Engineer: A cysteine sits amid the helices that form this site on a self-protective colicin-like immunity protein from Oxalobacteraceae. Our binder is an antibody Fv, numbered sequentially along each chain.

The target sequence: MSEKLLRFVEEFLATESNAEVFADEFIKRWKKEGASGLALSDNPQLSEVLSSTFCLADMYNPDADRESYELDEHKLRVEIRKLIDGILLRSSA

The starting Fv: VH: QVQLVQSGAEVKKPGSSVKVSCKASGGSHVTYLLSWVRQAPGQGLEWMGGILPHFGITNYAQKFQGRVTITADESTSTAYMELSSLRSEDTAVYYCARILFTYHDDEETVWGKGTTVTVSS VL: QSVLTQPPSVSAAPGQKVTISCSGSSSLIGDHGVSWYQQLPGTAPKLLIYDNGRRASGIPDRFSGSKSGTSATLGITGLQTGDEADYYCGTHGPRGLLSPVFGGGTKLTVL

In silico complex, binder last:
Amino acid sequence: MSEKLLRFVEEFLATESNAEVFADEFIKRWKKEGASGLALSDNPQLSEVLSSTFCLADMYNPDADRESYELDEHKLRVEIRKLIDGILLRSSA
Amino acid sequence: QVQLVQSGAEVKKPGSSVKVSCKASGGSHVTYLLSWVRQAPGQGLEWMGGILPHFGITNYAQKFQGRVTITADESTSTAYMELSSLRSEDTAVYYCARILFTYHDDEETVWGKGTTVTVSS
Amino acid sequence: QSVLTQPPSVSAAPGQKVTISCSGSSSLIGDHGVSWYQQLPGTAPKLLIYDNGRRASGIPDRFSGSKSGTSATLGITGLQTGDEADYYCGTHGPRGLLSPVFGGGTKLTVL
């Protein structure tokens, strides 16, 4: 059950917390939930949000040498927000 | 189970372009990296580029930068790879693959059957 | 350059065990999960192992994977003539998901 991990994502979006710390910790927690089997209880919408967030966090690069496909903090936050609004708000109607 | 269905074999002349399609059918998740990987006769796997279709984010191997364009149409669950300025050494089998080194679900990693492209005069 | 190194070939008799190695840098194998693919003659690659040691759906338990440091290993026990194939390791590249790297492949011959 990954509701704590979703709350962690929502907290990142609601605050000015450090993006590098968020990305590293999200990846760590997401991998741990997969390895333990806890993610198997996630509904399809939650699973999509969390796996998509993993992809975005993986592409986050805090340094100026980022490639064109890599994300800075602004783009990371924008894409996560779109993801949550597009998937979770759509299902809550 | 997800299946990737690729377009049919192509025979092309040098200097032309080829556009190969890859359609996903069955259940799928939006988070897949969709890659294009080619294999020349008797050779190993060569990654050409990939796309995250949900985000429209692409990256290409340096060797193909400027000649390859990868796109996706989420409404039809179809991805495309276009390779321009074809040469004889581009003769290969072209695979689409959902290659996500995921820790949650192996059903997201699947390969198409390949599209043979032959470049000959 | 980002390289995954595999032996070009290995062989063993039916019923025996074989291992196939995959070595690379810490920024490849050290930091990322390693996958293994089987390519039977004339077919597309098929996922065998992901995240170092997890078997894909439908893969028998005689296929196994492990990682130690910067070296990953595919193990195959109870070899069958149908296991004769090319085997590739792969992982994220040093910059993550959109820069994957494959090994050069290992041809397994079952004699």
């Amino acid at each position: 059950m990954s509701e704590k991990l979703l709350r962690f994502v929502e907290e990142f979006l609601a605050t000015e917390s450090n993006a590098e710390v968020f990305a590293d910790e999200f990846i760590k927690r997401w991998k741990k939930e997969g390895a333990s089997g806890l993610a198997l209880s996630d509904n399809p919408q939650l699973s999509e949000v969390l796996s998509s967030t993993f992809c975005l966090a993986d592409m986050y690069n805090p340094d100026a040498d980022r490639e064109s496909y890599e994300l800075d903090e602004h783009k990371l936050r924008v894409e996560i927000r779109k993801l949550i609004d597009g998937i979770l708000l759509r299902s809550s109607a | 189970q997800v299946q990737l269905v690729q377009s049919g074999a192509e025979v092309k002349k040098p200097g032309s372009s080829v556009k190969v399609s890859c359609k996903a059918s069955g259940g799928s998740h939006v988070t897949y990296l969709l890659s294009w990987v080619r294999q020349a006769p008797g050779q190993g796997l060569e990654w050409m580029g990939g796309i995250l279709p949900h985000f429209g984010i692409t990256n290409y191997a340096q060797k193909f930068q400027g000649r390859v364009t990868i796109t996706a149409d989420e409404s039809t669950s179809t991805a495309y790879m276009e390779l321009s300025s074809l040469r004889s050494e581009d003769t290969a089998v072209y695979y689409c693959a959902r290659i996500l080194f995921t820790y949650h679900d192996d059903e997201e990693t699947v390969w198409g059957k390949g599209t043979t492209v032959t470049v000959s005069s | 350059q980002s390289v995954l190194t595999q032996p070009p070939s290995v062989s063993a008799a039916p019923g025996q065990k074989v291992t196939i190695s995959c070595s690379g840098s810490s920024s490849l194998i050290g930091d990322h999960g390693v996958s293994w693919y089987q390519q039977l003659p004339g077919t597309a690659p098929k996922l065998l192992i992901y995240d170092n040691g997890r078997r894909a759906s439908g893969i028998p338990d005689r296929f196994s994977g492990s990682k130690s440091g910067t070296s990953a290993t595919l193990g195959i026990t109870g070899l069958q003539t149908g296991d004769e194939a090319d085997y590739y390791c792969g992982t994220h590249g040093p910059r993550g998901l959109l820069s994957p790297v494959f090994g050069g492949g290992t041809k397994l011959t079952v004699l």

Analyst: All structures and binding effects here are computed predictions, with no laboratory measurement behind them. Each variant is built on, and compared with, the best design so far, the incumbent.

Engineer: Take heavy-chain F55H, I57V and Y103F with light-chain R95N. What do the original residues touch?

Analyst: F55 lies against target S52 and L56, and I57 against M59 and Y69. Y103 hydrogen-bonds to target K31, while R95 forms salt bridges with D65, E67 and E70. Computed binding goes down sharply. No reliable pose emerges, though losing a positive charge beside that acidic loop is a plausible cost.

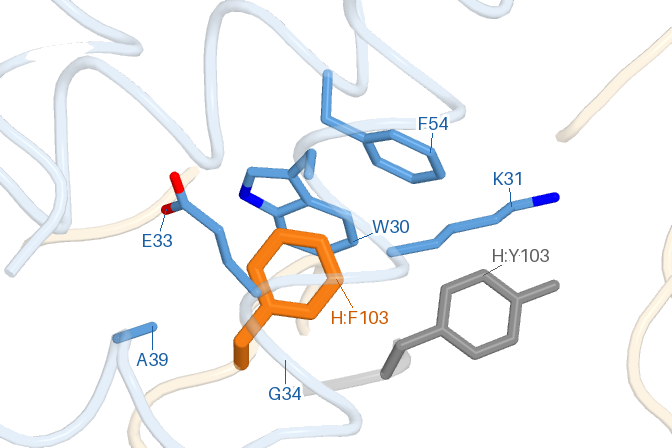
Heavy-chain Y103F is overlaid on the incumbent's pose near target W30 and K31, with the old side chain gray, the new orange and target residues blue. Dashes in these pictures mark polar contacts in a single prediction; the discussion ignores those that don't recur across predictions.

Engineer: What about heavy-chain L52W and H104N with light-chain R54V and L97R?

Analyst: L52 covers target C55 and M59, and L97 meets C55 and D58. Hydrogen bonds link H104 to the target backbone at W30 and G34, and R54 to that of A35. The variant underperforms badly in silico. Its placement is uncertain, but tryptophan and arginine may suit the nonpolar surface around C55 less well than leucine.

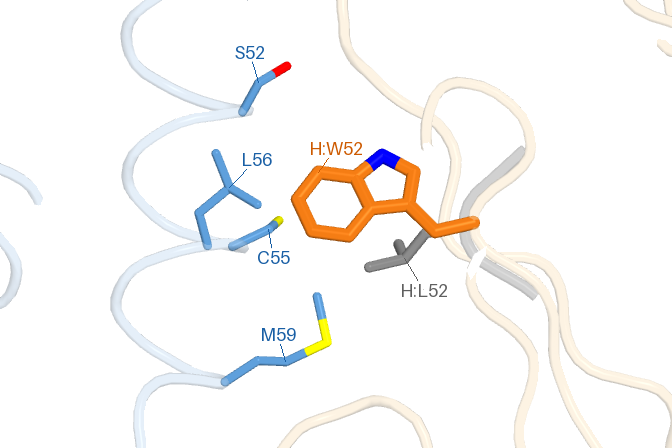
Heavy-chain L52W appears beside target C55 and M59.

Engineer: And heavy-chain F55N and Y103F with light-chain R95V and L98V?

Analyst: L98 rests on target Y69, while the others hold L56, K31 and the acidic loop as before. The modelled interaction gets much weaker, with no trustworthy pose. Valine cannot form salt bridges, which may contribute.

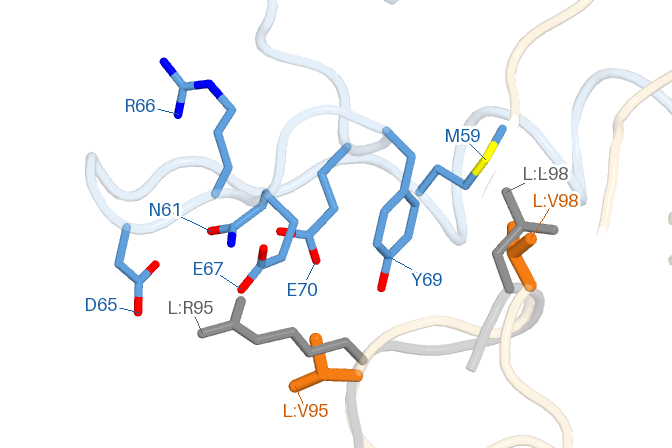
Light-chain R95V and L98V are overlaid on the incumbent's pose near target D65, E67, Y69 and E70.

Engineer: Suppose heavy-chain F55Y and I57N join light-chain R95W and L98V.

Analyst: The originals span target S52, L56, M59, Y69 and the loop's acids. This combination is predicted to be strongly deleterious. The pose is unresolved, but added polarity over a greasy patch and the missing charge are both suspects.

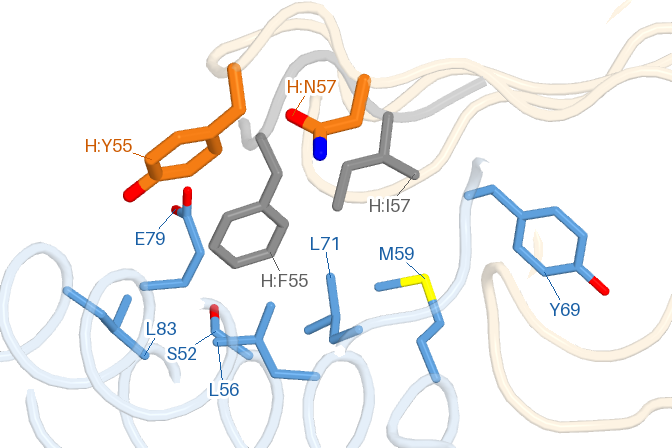
Heavy-chain F55Y and I57N are overlaid on the incumbent's pose near target L56, M59 and Y69.

Engineer: How do heavy-chain T102L and H104Q fare with light-chain H92Y and R95N?

Analyst: T102 grazes target W30 and H92 grazes D58, while H104 and R95 make their backbone bonds and salt bridges. Computed binding goes down. Again there is no dependable pose, and again the arginine is gone.

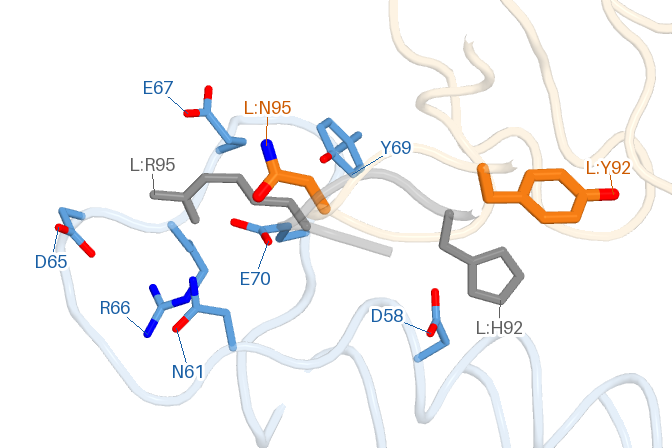
Light-chain R95N and H92Y are shown with target D58, D65, E67 and E70.

Engineer: Consider heavy-chain V30R, Y103I and H104Q with light-chain L97I.

Analyst: V30 has no lasting contact, Y103 and H104 engage target K31, W30 and G34, and L97 sits on C55 and D58. The set is predicted to be neutral. R30 brushes target S47 and S51, I103 brushes G34 and A35, Q104 meets L40, and I97 adds F54. New packing may offset the lost hydrogen bonds.

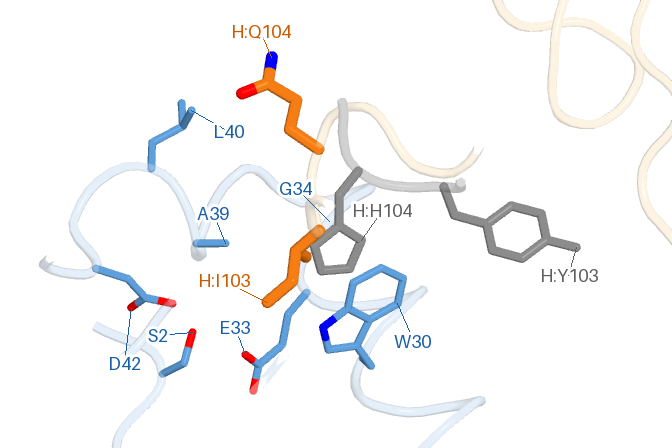
Heavy-chain Y103I and H104Q appear near target W30, G34 and L40, with the old binder overlaid on the new pose.

Engineer: What happens with heavy-chain T31V, F55W and T58W plus light-chain R95Y?

Analyst: T31 contacts target S51, S52 and C55, T58 skims Y69, and F55 and R95 keep their usual partners. The variant is predicted to impair binding severely and cannot be placed confidently. Every variant lacking R95 has underperformed, suggesting its charge matters, although it never changes alone.

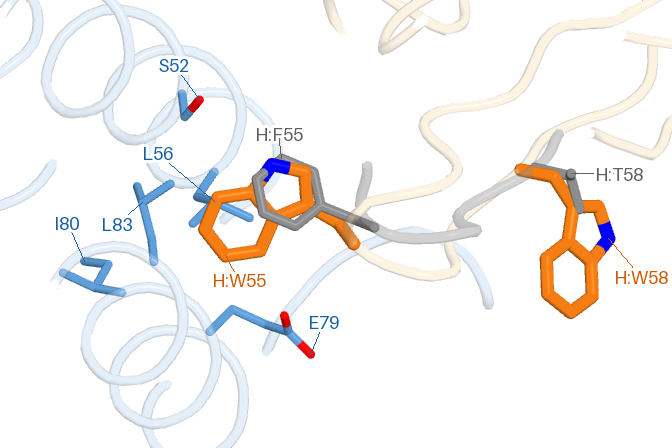
Heavy-chain F55W and T58W are overlaid on the incumbent's pose near target S52, L56 and L83.

Engineer: What does heavy-chain F101I do by itself?

Analyst: F101, in CDR-H3, has no consistent target contact. The modelled interaction gets stronger, making this the incumbent. I101 settles against target F54 and C55, and light-chain L97 also reaches F54, although heavy-chain H104 loses its bond to G34. A compact branched side chain probably fits this hydrophobic spot better than a ring.

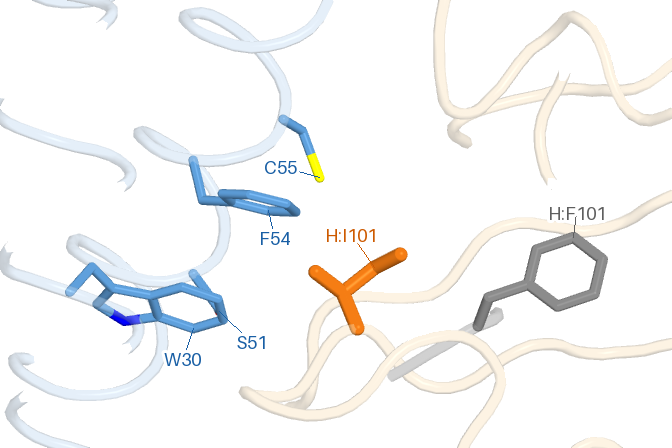
Heavy-chain F101I appears beside target F54 and C55, with the old binder overlaid on the new pose.

Engineer: From there, what about heavy-chain H54Q, I57L and T102I with light-chain G96S?

Analyst: I57 contacts target M59. The rest touch lightly: H54 at E48, S52, L83 and R90, T102 at W30, and G96 at D58. Computed binding drops steeply. With no credible pose, contacts cannot explain why such modest replacements cost so much.

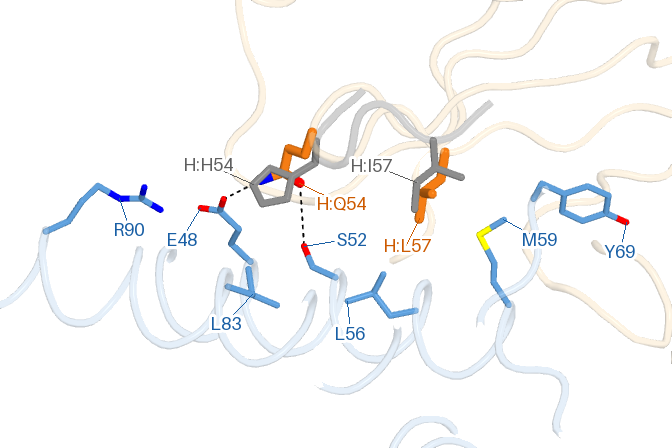
Heavy-chain H54Q and I57L are shown with target E48, S52, M59 and L83.

Engineer: Take heavy-chain L52F, F55W, Y103V and D105Y.

Analyst: L52 and F55 cover the target's C55 region, Y103 now lies on W30, K31 and G34, and D105 pairs with K31. Predicted binding stays about level. F52 keeps its partners, W55 adds target C55 and M59, V103 retains only glancing contact, and Y105 leans on K31 and F54. Extra aromatic packing may balance the lost salt bridge.

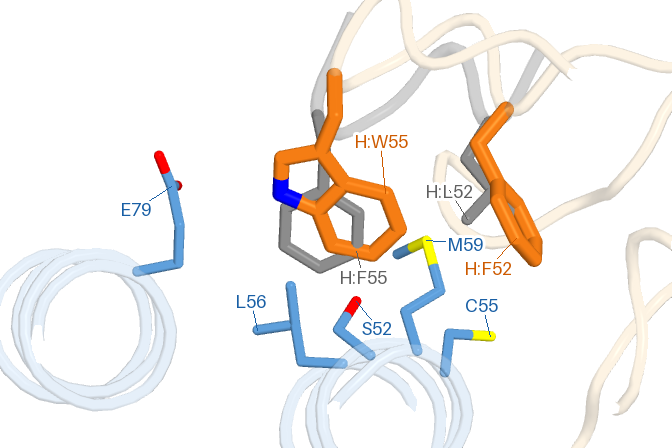
Heavy-chain F55W and L52F face target C55, L56 and M59.

Engineer: And heavy-chain T102D alone?

Analyst: T102 only skirts target W30. The replacement is predicted to be deleterious. D102 hydrogen-bonds to target S47, but heavy-chain T31 loses its bond to S51, Y103 leaves G34, and D105 parts from K31. Those losses seem to outweigh the gain.

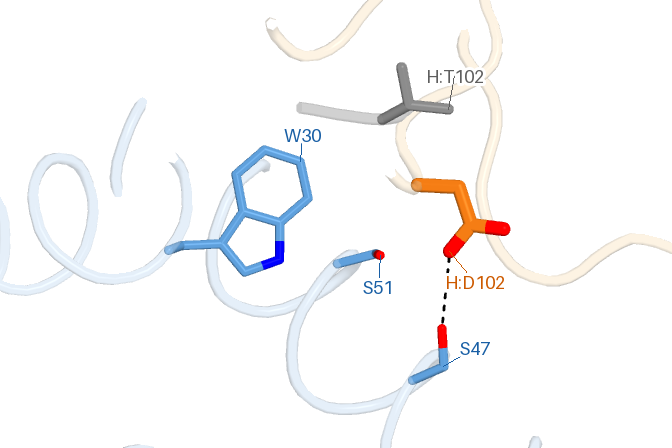
Heavy-chain T102D is shown with target W30, S47 and S51.

Engineer: What if heavy-chain T102D comes with T31V, D106L and E107F?

Analyst: T31 hydrogen-bonds to target S51 and S52, T102 grazes W30, and neither D106 nor E107 has a steady partner. This variant outperforms in silico and becomes the incumbent. V31 meets target E48 and S51, L106 covers W30, D102 touches only lightly and F107 stays uninvolved. Heavy-chain I101 gains a backbone bond to S51, while D105 loses its salt bridge. Covering the tryptophan may help, but the aspartate's companions cannot be credited individually.

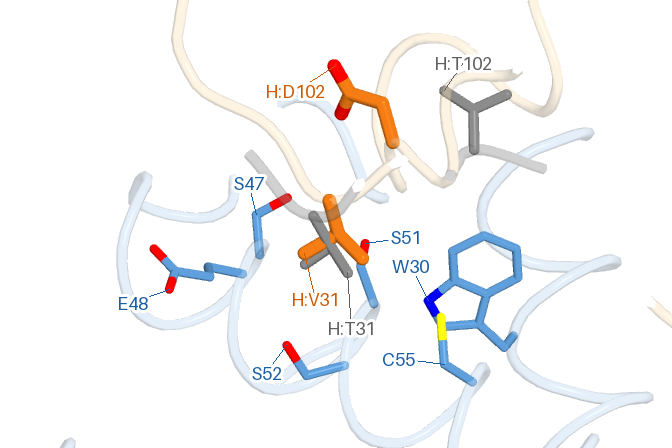
Heavy-chain T31V and T102D appear near target W30, E48 and S51.

Engineer: How about heavy-chain N59T and H104S with light-chain G96D and L97D?

Analyst: N59 rests on target Y69 and H104 on A39 and L40, while G96 skims D58 and L97 contacts C55 and D58. The modelled interaction gets far weaker. T59 keeps Y69, but S104 scarcely reaches the target. Both aspartates land near target D58, and repulsion probably outweighs D97's new salt bridge with K31.

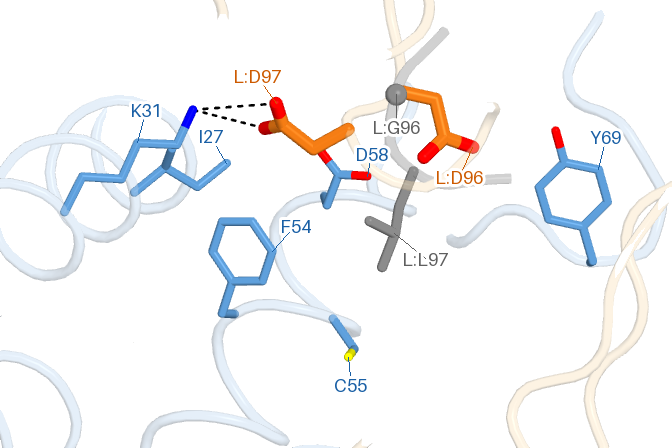
Light-chain L97D and G96D are shown with target K31, F54 and D58.

Engineer: Consider heavy-chain H54Y, F55W, I57E and F107R.

Analyst: H54 hydrogen-bonds to target S52, F55 contacts S52 and L56, I57 covers M59 and Y69, and F107 has no stable partner. Computed binding goes down heavily, leaving no convincing pose. Since W55 is tolerated in another variant, glutamate against the nonpolar M59 is a likelier suspect.

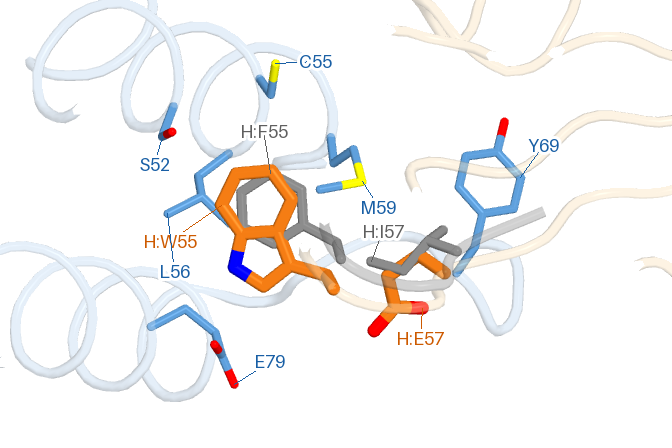
Heavy-chain F55W and I57E are shown with target L56, M59 and Y69.

Engineer: What of heavy-chain L34I, Y103N and H104E with light-chain L97I?

Analyst: L34 makes no regular contact. Y103 bonds to target S2 and lies on W30, E33 and A39, H104 bonds to A39's backbone, and L97 meets C55 and D58. The set is predicted to improve binding and takes over as incumbent. N103 hydrogen-bonds to the target backbone at W30, and E104 at L40. I97 adds F54, while I34 stays out of contact. The polar pair may suit the exposed backbone, particularly as L97I also occurs in a neutral variant, but nothing isolates it.

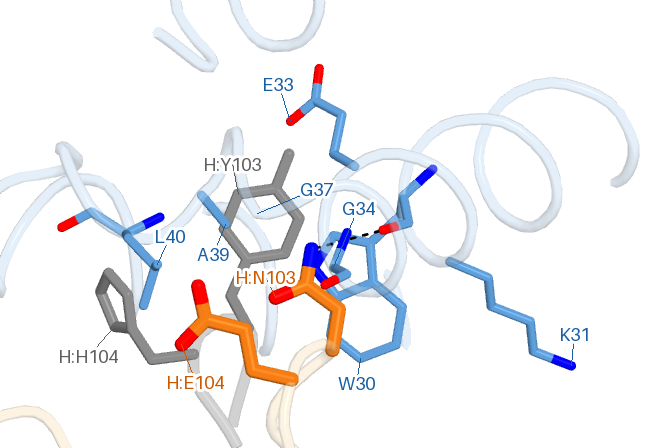
Heavy-chain Y103N and H104E appear near target W30, G34, A39 and L40.

Engineer: Suppose heavy-chain N59T, D102T and L106G accompany light-chain I97L.

Analyst: N59 contacts target Y69, D102 brushes W30, S47 and S51, L106 covers W30, and I97 spans F54, C55 and D58. The variant underperforms in silico. T59 and T102 change little, G106 leaves W30, and L97 keeps only its backbone bond to D58. Heavy-chain H29 also loses target P44, Q45 and E48. Gains elsewhere apparently cannot replace that packing.

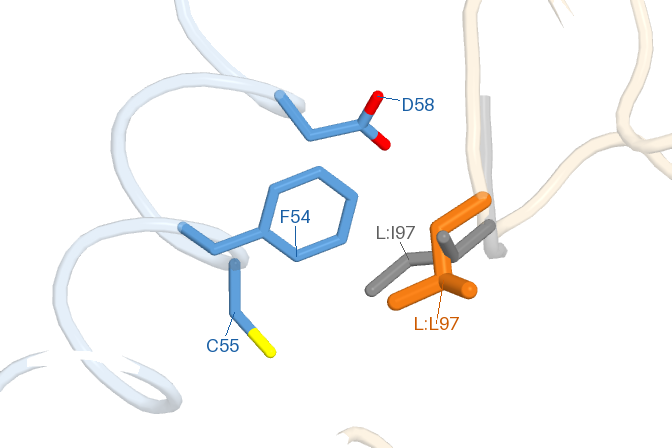
Light-chain I97L faces target F54, C55 and D58.

Engineer: And heavy-chain L52S, F55L, T58V and I101L?

Analyst: L52 covers target C55 and M59, F55 meets S52 and L56, T58 grazes Y69, and I101 contacts F54, C55 and S51. Together the replacements are predicted to impair binding. S52 in the heavy chain hardly reaches target M59, L55 trades target S52 for C55, V58 still grazes Y69, and L101 loses F54. Thinner coverage of the hydrophobic center is a likely cause.

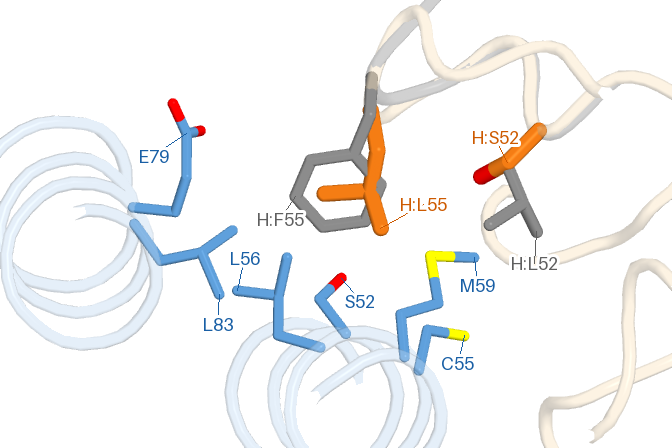
Heavy-chain F55L and L52S are shown with target C55, L56 and M59.

Engineer: How do heavy-chain V31L, N59R and D102A do with light-chain L98W?

Analyst: V31 meets target E48 and S51, N59 and L98 share Y69, and D102 touches lightly around S51. The modelled interaction gets much weaker. R59 gains a hydrogen bond to target Y69 and W98 adds M59, while A102 stays marginal. However, L31 loses E48, heavy-chain L52 loses M59, and heavy-chain H29 loses packing on Q45 and E48. The bulkier residues may displace their neighbors.

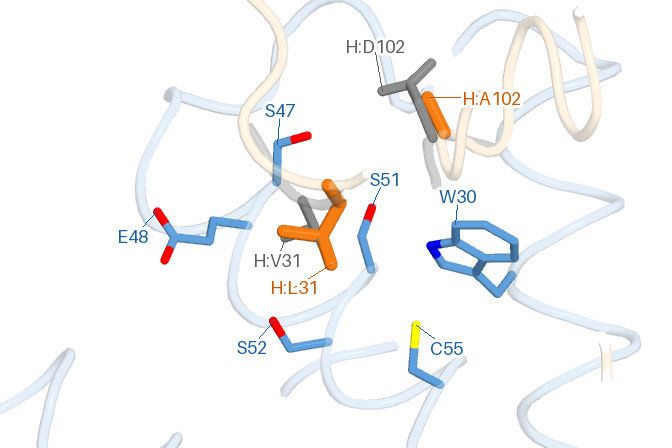
Heavy-chain V31L and D102A appear near target E48 and S51.

Engineer: Which design comes out best overall?

Analyst: It carries heavy-chain T31V, L34I, F101I, T102D, Y103N, H104E, D106L and E107F with light-chain L97I. Its predicted binding is far stronger than the start's, with a confidently modelled interface.

Its sequence: VH: QVQLVQSGAEVKKPGSSVKVSCKASGGSHVVYLISWVRQAPGQGLEWMGGILPHFGITNYAQKFQGRVTITADESTSTAYMELSSLRSEDTAVYYCARILIDNEDLFETVWGKGTTVTVSS VL: QSVLTQPPSVSAAPGQKVTISCSGSSSLIGDHGVSWYQQLPGTAPKLLIYDNGRRASGIPDRFSGSKSGTSATLGITGLQTGDEADYYCGTHGPRGILSPVFGGGTKLTVL

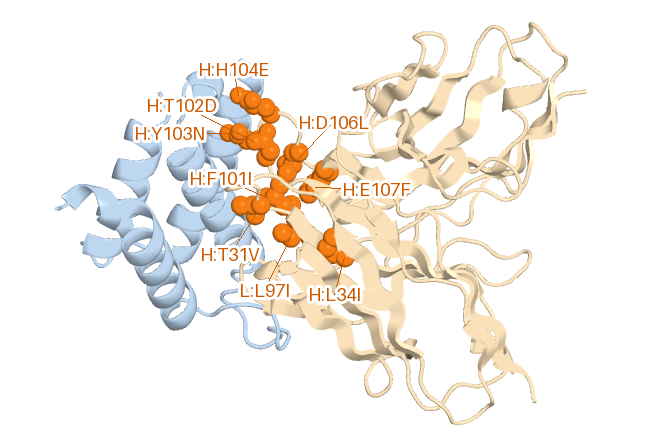
The final complex shows the target in pale blue, the binder in pale orange and the changed side chains as orange spheres.

Engineer: So what does this target want from a binder?

Analyst: The predictions favor hydrophobic coverage of target F54, C55, L56 and M59, using isoleucine at heavy-chain 101 and light-chain 97, and sizable nonpolar side chains at heavy-chain 52, 55 and 57. They favor light-chain R95 against the acidic loop at D65 and E70, with light-chain L98 and heavy-chain N59 on Y69. Heavy-chain L106 covers target W30, polar N103 and E104 bond to nearby backbone, and H29 and V31 meet E48.

They disfavor removing that arginine, placing acids beside target D58, stripping nonpolar cover from C55 and M59, and probably crowding Y69. Only F101I is predicted to be beneficial in isolation, so the other preferences are inferred from combinations.